# Side-chain swaps in a minibinder for a Roseateles response regulator

The target is a response regulator from unclassified Roseateles, possibly just one domain of it.

Target sequence: MDEGLSVHRPSVAQLEPGCVHSLEPQKTAISARRSLLGLRHHGRHCWPRLGVNMAKKILIVEDQEEIRELIRVTLEFDDYEIHEAANGTEGLAQAQRLRPDLMLLDVMMPGGLNGLEVCQKVKADAGLKRTKVVLLTARGQEADKQAGAKAGADEYLIKPFSPLELMKVISKVIR

Starting binder sequence: MERFSYEDYRELRPIARIVARLFRRIAASGDASPEERIEALRTWDEFAYDYFAFLSERRRERR

Here is the predicted structure of the unmutated complex.
């Protein structure tokens, strides 16, 4: 029984206030823009690289449209270049074309390639060695974690997860 | 404010897409202050987890 995990709904109270600060979801474009407008550290001289050209590319690979939309809305709270794929075959093709910084990759996808197979192919591709892979698994079982580790995954998220949990994992995996 | 239960989400599923679109517009807004964006994120966090849990339960019911 999962009663010991709290039958209460997960809430902001379960997320440490420091986690939000640590994640700093407004650190990307908003922080850079605010520094240019509100702070006079000799203006743009303190930011030789404008943040707009440093947006990380994230590819979401998830067959269920509603879950894919939830993830996209969450990511739009930060300054990411967001791409989507509805299956593993499309996800791999897009990964090879886009060379994303991060893939959020569902393990259980019907049809062609499942998420473990996609992850393995991404990690074996020399052109994608900078691509981080976070596997989205419906089960927290040891077998799923072991299979993901053999495929080379960088991190895991057990579904269902909250927006803040997702953002925390992303910040851990891509600095 | 009240949070919806899992049973409430089953009845509200058609509306959930509208809610997601509204939060998507807030998230992408260039006019929101940092404080407004944090508050929107916290509100989204509560709603999205419950809806995600509902969607996950329905997927398991297919088996």
């Amino acid at each position: 029984m999962d009663e010991g995990l709290s039958v209460h709904r997960p809430s902001v109270a379960q997320l440490e206030p420091g986690c939000v600060h640590s994640l700093e979801p407004q650190k990307t474009a908003i922080s850079a823009r605010r520094s240019l407008l509100g702070l006079r550290h000799h203006g743009r001289h303190c930011w030789p690289r404008l943040g707009v050209n440093m947006a990380k590319k994230i590819l979401i690979v998830e067959d269920q449209e509603e879950i894919r939309e939830l993830i996209r809305v969450t990511l739009e709270f930060d300054d990411y270049e967001i791409h989507e794929a509805a299956n593993g075959t499309e996800g791999l093709a897009q990964a090879q074309r886009l060379r994303p910084d991060l893939m959020l990759l569902d393990v259980m996808m019907p049809g062609g390639l499942n998420g473990l197979e996609v992850c393995q192919k991404v990690k074996a591709d020399a052109g994608l060695k900078r691509t981080k892979v976070v596997l989205l698994t419906a089960r927290g079982q040891e077998a799923d974690k072991q299979a993901g580790a053999k495929a080379g995954a960088d991190e895991y998220l057990i579904k269902p997860f909250s927006p803040l949990e997702l953002m925390k994992v992303i910040s851990k995996v891509i600095r | 404010m009240e949070r919806f239960s899992y049973e409430d989400y089953r009845e509200l599923r058609p509306i959930a897409r509208i809610v997601a679109r509204l939060f998507r517009r807030i998230a992408a807004s260039g006019d929101a202050s940092p404080e407004e964006r944090i508050e929107a994120l916290r509100t989204w966090d509560e709603f999205a987890y419950d809806y995600f849990a509902f969607l996950s339960e329905r997927r398991r019911e297919r088996r």

All structures and changes in binding described here are computed predictions, not measurements.

## Step 1: Asp45Leu

Q: What does Asp45Leu, in the binder's second helix, do to the starting design?

A: It is predicted to impair binding severely. In the starting design, our reference until a variant beats it, Asp45 hydrogen-bonds to the target's Ser162 and Leu164 backbone while touching Pro163 and Leu164. The variant cannot be placed reliably, plausibly because leucine cannot make those bonds.

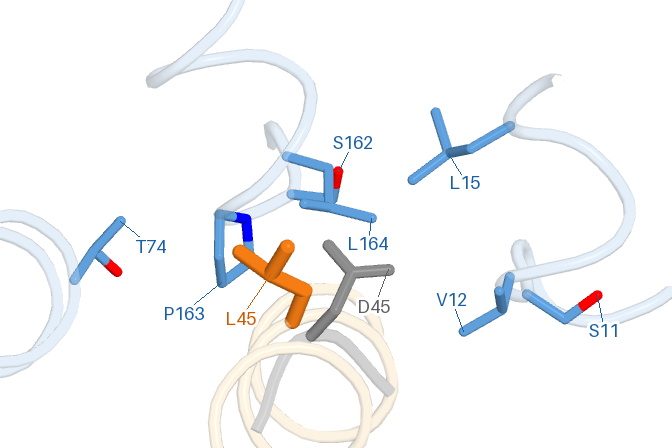
Asp45Leu overlaid on the earlier pose near Ser162, Pro163 and Leu164, with the old side chain gray, the new one orange and target residues blue. These views use one predicted model apiece and draw its polar contacts as dashes; a bond that most other predictions lack is treated as absent in the text.

## Step 2: Arg37Met and Trp44Leu

Q: How do Arg37Met and Trp44Leu, both in helix 2, fare?

A: Predicted binding suffers greatly. In the reference, Arg37 hydrogen-bonds to the target's Phe77 backbone, while Trp44 covers its Leu70, Val73, Phe77 and Pro163 and hydrogen-bonds to Thr74. Neither replacement can supply those bonds, and no dependable pose emerges. The blame cannot be divided between the swaps.

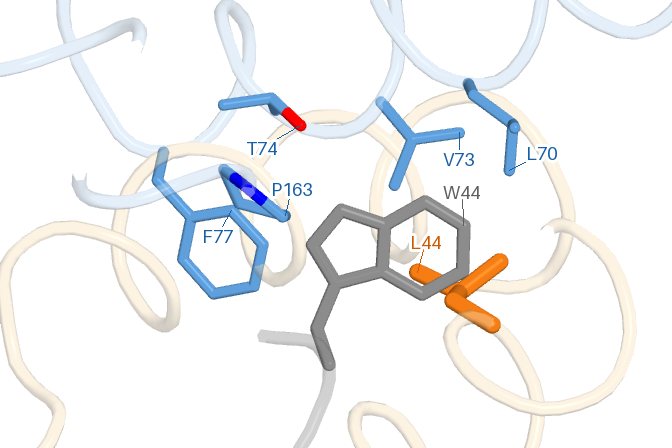
Trp44Leu overlaid on the earlier pose, with the target's Leu70, Val73, Thr74, Phe77 and Pro163.

## Step 3: Trp44Tyr

Q: What happens with Trp44Tyr alone?

A: This swap is predicted to impair binding. Tyrosine is aromatic and can donate a hydrogen bond, yet the variant's placement is uncertain. Tryptophan's larger ring system may be needed to span the target's hydrophobic patch while reaching its Thr74.

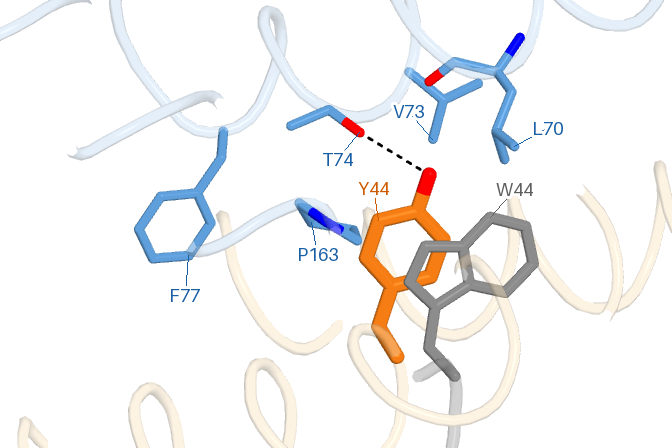
Trp44Tyr beside the target's Leu70, Val73, Thr74, Phe77 and Pro163.

## Step 4: Ala28Val

Q: What follows from Ala28Val in helix 1?

A: Predicted binding is essentially unchanged, so the reference stays. Alanine has no consistent contact with the target, and valine only grazes its Glu76, probably burying too little surface to matter.

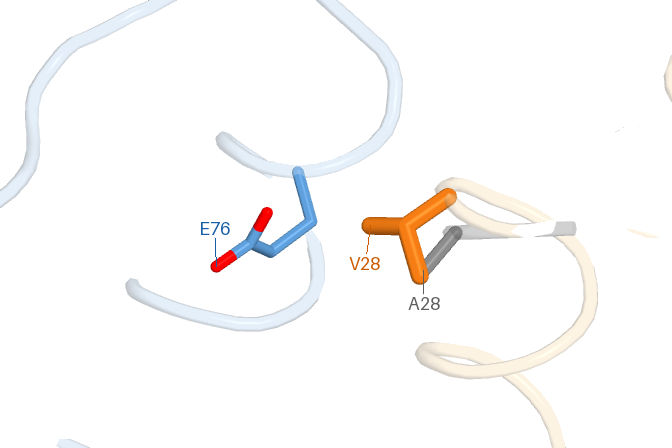
Ala28Val near the target's Glu76.

## Step 5: Arg37Val and Arg59Lys

Q: How does helix 2 respond to Arg37Val with Arg59Lys?

A: The pair is predicted to impair binding. Val37 loses the bond to the target's Phe77 backbone. Lys59 keeps arginine's salt bridges to the target's Glu62, Asp63 and Asp106, but not its bond to the Met108 backbone. The binder also shifts, drawing its Leu41 off the target's Leu164 and Met167. Either swap could be responsible.

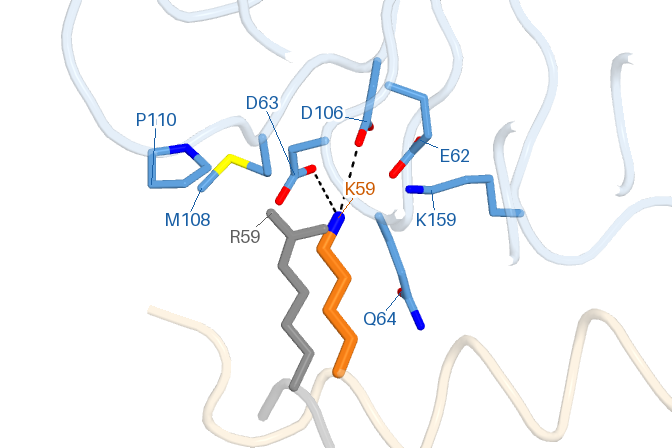
Arg59Lys with the target's Glu62, Asp63, Asp106, Met108 and Lys159.

## Step 6: Arg13Asn

Q: What is the effect of Arg13Asn in helix 1?

A: Binding is expected to weaken. Arg13 forms a salt bridge with the target's Glu66, whereas the short, neutral asparagine finds no lasting partner. The pose moves, costing the binder's Trp44 its hydrogen bond and Leu41 some hydrophobic contact, so the bridge may help hold the binder in register.

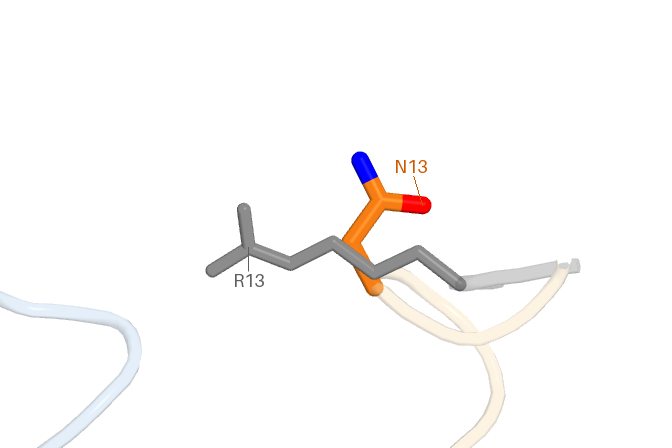
Arg13Asn, with the old binder overlaid on the new pose and no target residue near enough to draw.

## Step 7: Arg21Asn and Ala48Trp

Q: What comes of Arg21Asn in helix 1 with Ala48Trp in helix 2?

A: The prediction is a large loss of binding. Arg21 has no regular target contact, while Ala48 sits against the target's Pro163. Tryptophan may not fit there, but the variant has no trustworthy pose and neither swap is tested alone.

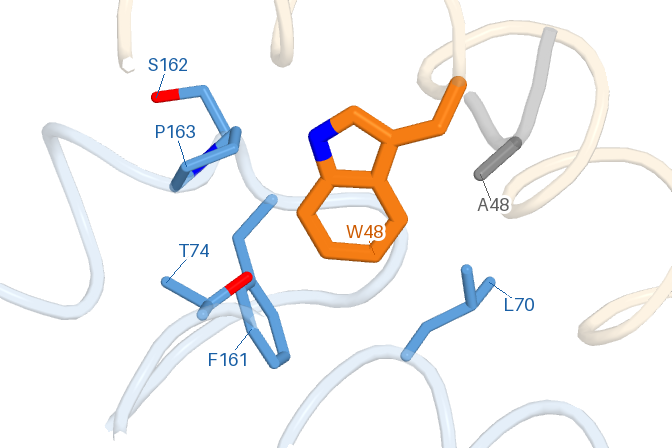
Ala48Trp among the target's Leu70, Thr74, Phe161, Ser162 and Pro163.

## Step 8: Arg42Glu and Trp44Phe

Q: How do Arg42Glu and Trp44Phe in helix 2 compare with the reference?

A: They are predicted to impair binding. Arg42 makes no persistent target contact, and the variant cannot be positioned with confidence. Phenylalanine is smaller than tryptophan and cannot hydrogen-bond to the target's Thr74, which fits the other losses at position 44, though the charge reversal may contribute.

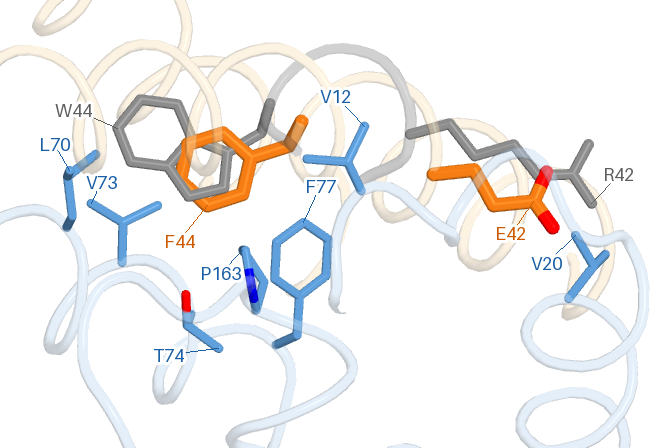
Trp44Phe and Arg42Glu, with target residues including Leu70, Val73, Thr74, Phe77 and Pro163.

## Step 9: Phe52Met

Q: What does Phe52Met do in helix 2?

A: It leaves predicted binding about the same and is not kept. Like phenylalanine, methionine nestles against the target's Ile67, Leu70, Lys159, Pro160 and Phe161, suggesting that hydrophobic bulk matters more here than a ring. The binder's Arg59 loses its bridges to the target's Glu62 and Asp106 at no evident net cost.

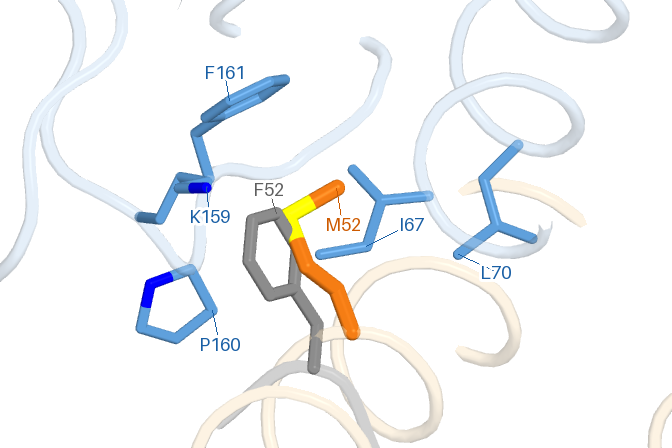
Phe52Met amid the target's Ile67, Leu70, Lys159, Pro160 and Phe161.

## Step 10: Tyr49Arg

Q: Where does Tyr49Arg, in helix 2, leave the design?

A: It is predicted to improve binding and becomes the reference. Tyrosine lies along the target's Pro160, Phe161 and Ser162, but arginine touches only Ser162. The binder's Arg60 also approaches the target's like-charged Arg139. These contacts do not explain the gain.

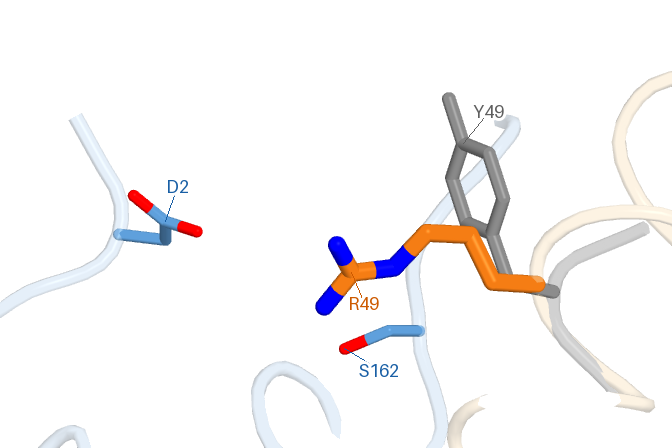
Tyr49Arg near the target's Asp2 and Ser162, with the old binder overlaid on the new pose.

## Step 11: Ala16Phe

Q: What does Ala16Phe in helix 1 do to the Arg49 reference?

A: Predicted binding improves, and the swap is carried forward. Alanine makes no stable contact, whereas phenylalanine reaches the target's Glu66, Glu69 and Leu70. Covering the leucine and the glutamates' nonpolar stems probably outweighs losses elsewhere, including contact between the binder's Leu55 and the target's Ile67.

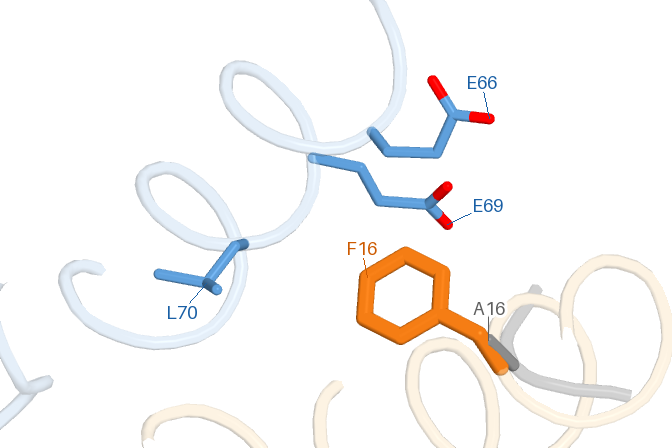
Ala16Phe with the target's Glu66, Glu69 and Leu70.

## Step 12: Arg59Ile

Q: How does Arg59Ile fare in helix 2?

A: No appreciable change in binding is predicted, and the reference stands. In this background Arg59 has no salt bridges and merely sits near the target's positive Lys159. Isoleucine just brushes the target's Gln64, so little seems to be lost or gained.

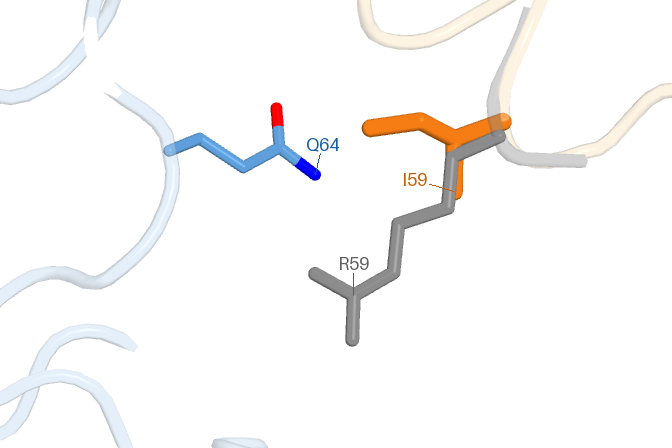
Arg59Ile by the target's Gln64, with the old binder overlaid on the new pose.

## Step 13: Ala27Lys and Leu55His

Q: What results from Ala27Lys in helix 1 and Leu55His in helix 2?

A: Together they are predicted to impair binding sharply. Ala27 rests against the target's Glu76 and Phe77; lysine reaches its Trp47, bridges to Asp79 and bonds to the Glu76 and Asp78 backbone. His55 keeps leucine's contact with the target's Glu66 and adds a backbone hydrogen bond with Gln64. However, the pose shifts and the binder's Phe16 leaves Glu66. The new polar contacts may come at the price of a poorer overall fit.

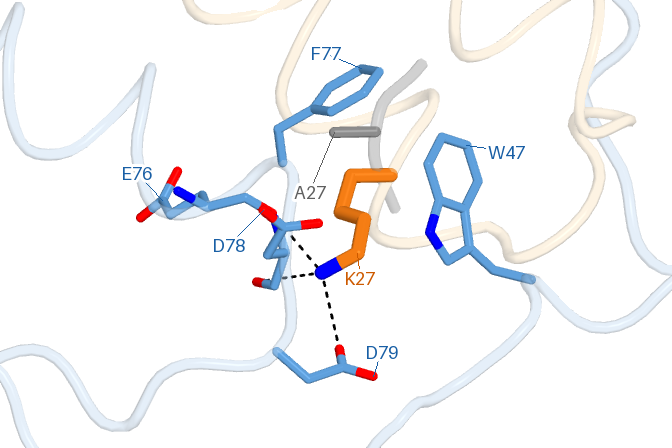
Ala27Lys with the target's Trp47, Glu76, Phe77, Asp78 and Asp79, the old binder overlaid on the new pose.

## Step 14: Ala20Phe

Q: What is the outcome of Ala20Phe in helix 1?

A: A steep drop in binding is predicted. Ala20 touches the target's Glu69, and phenylalanine extends to Leu70 as well. But the binder's Phe16 loses the target's Glu66 and Leu70, and its Arg13 no longer lies against Glu66. The rings, a helical turn apart, probably compete for space.

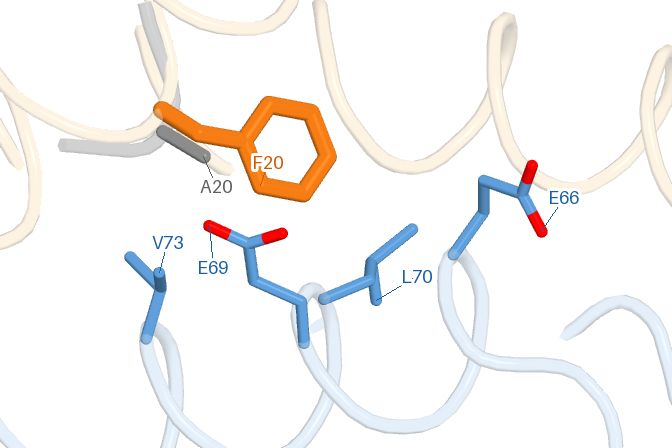
Ala20Phe facing the target's Glu66, Glu69, Leu70 and Val73.

## Step 15: Asp31Lys and Leu41Trp

Q: What about Asp31Lys in the binder's loop with Leu41Trp in helix 2?

A: These swaps are predicted to impair binding greatly. Neither residue at position 31 engages the target consistently. Leu41 fits against the target's Phe77, Leu164 and Met167, while tryptophan keeps Phe77 but trades the others for Pro163. The binder's Phe16 and Ala20 also lose contacts. Excess bulk is a plausible cause, although the swaps are not separated.

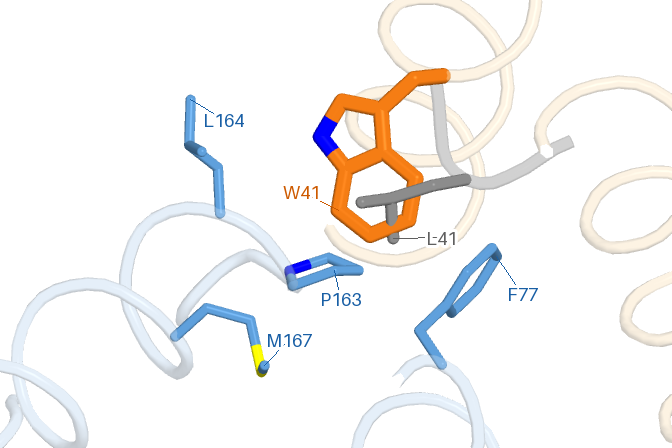
Leu41Trp with the target's Phe77, Pro163, Leu164 and Met167.

## Step 16: Arg17Phe and Arg49Tyr

Q: How do Arg17Phe in helix 1 and Arg49Tyr in helix 2 affect the design?

A: The combination is predicted to improve binding and becomes the reference. Arg17 only skims the target's Glu69, whereas phenylalanine lies across Glu65, Glu66 and Glu69. The restored Tyr49 regains the target's Pro160 and Phe161. The pose shifts, and the binder's Arg24 gains a salt bridge to Glu69. Broader packing may explain the gain, but neither swap can be credited alone.

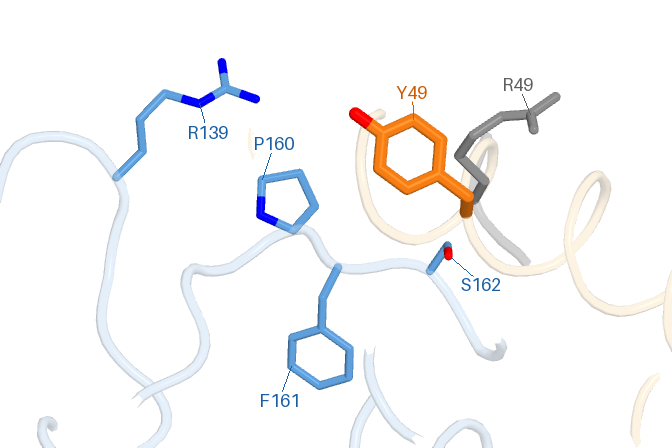
Arg49Tyr near the target's Arg139, Pro160, Phe161 and Ser162, with the old binder overlaid on the new pose.

## The resulting design

The best design comes from step 16 and differs from the start only by Ala16Phe and Arg17Phe. It is predicted to bind far better than the start, with a confidently modelled interface.

Final binder sequence: MERFSYEDYRELRPIFFIVARLFRRIAASGDASPEERIEALRTWDEFAYDYFAFLSERRRERR

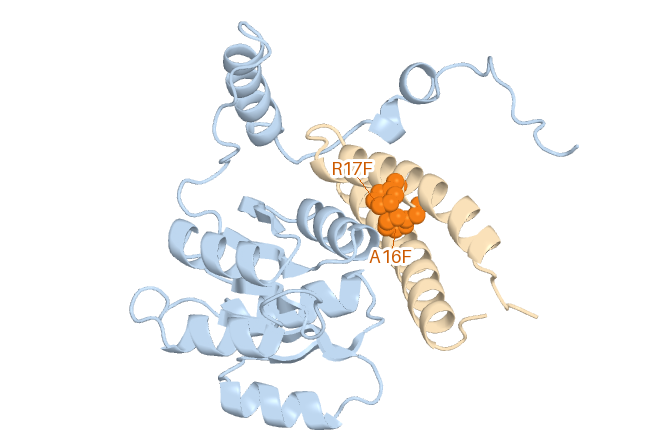
The whole final complex, with the target pale blue, the binder pale orange and side chains that differ from the start as orange spheres.

## What this target wants from a binder

On the binder's second helix, the predictions favor tryptophan at 44, covering the target's hydrophobic patch and bonding to Thr74, and aspartate at 45, bonding to the target's Ser162 and Leu164 backbone. Around these, the favored designs keep Arg37 and Leu41 beside the target's Phe77, and a bulky hydrophobic residue, phenylalanine or methionine, at 52. Position 49 can hold tyrosine or arginine depending on the background, and 59 tolerates isoleucine once its salt bridges are gone.

On the first helix, they favor arginine at 13 to pair with the target's Glu66, and phenylalanine at 16 over its Glu66, Glu69 and Leu70. Phenylalanine at 17 looks compatible too, though it is tested only alongside the return of Tyr49.

The predictions argue against shrinking the binder's Trp44, removing the polar groups at 13 or 45, or placing a ring at 20 next to Phe16. Enlarging positions 27, 41 or 48 also looks risky, but that evidence comes only from paired swaps.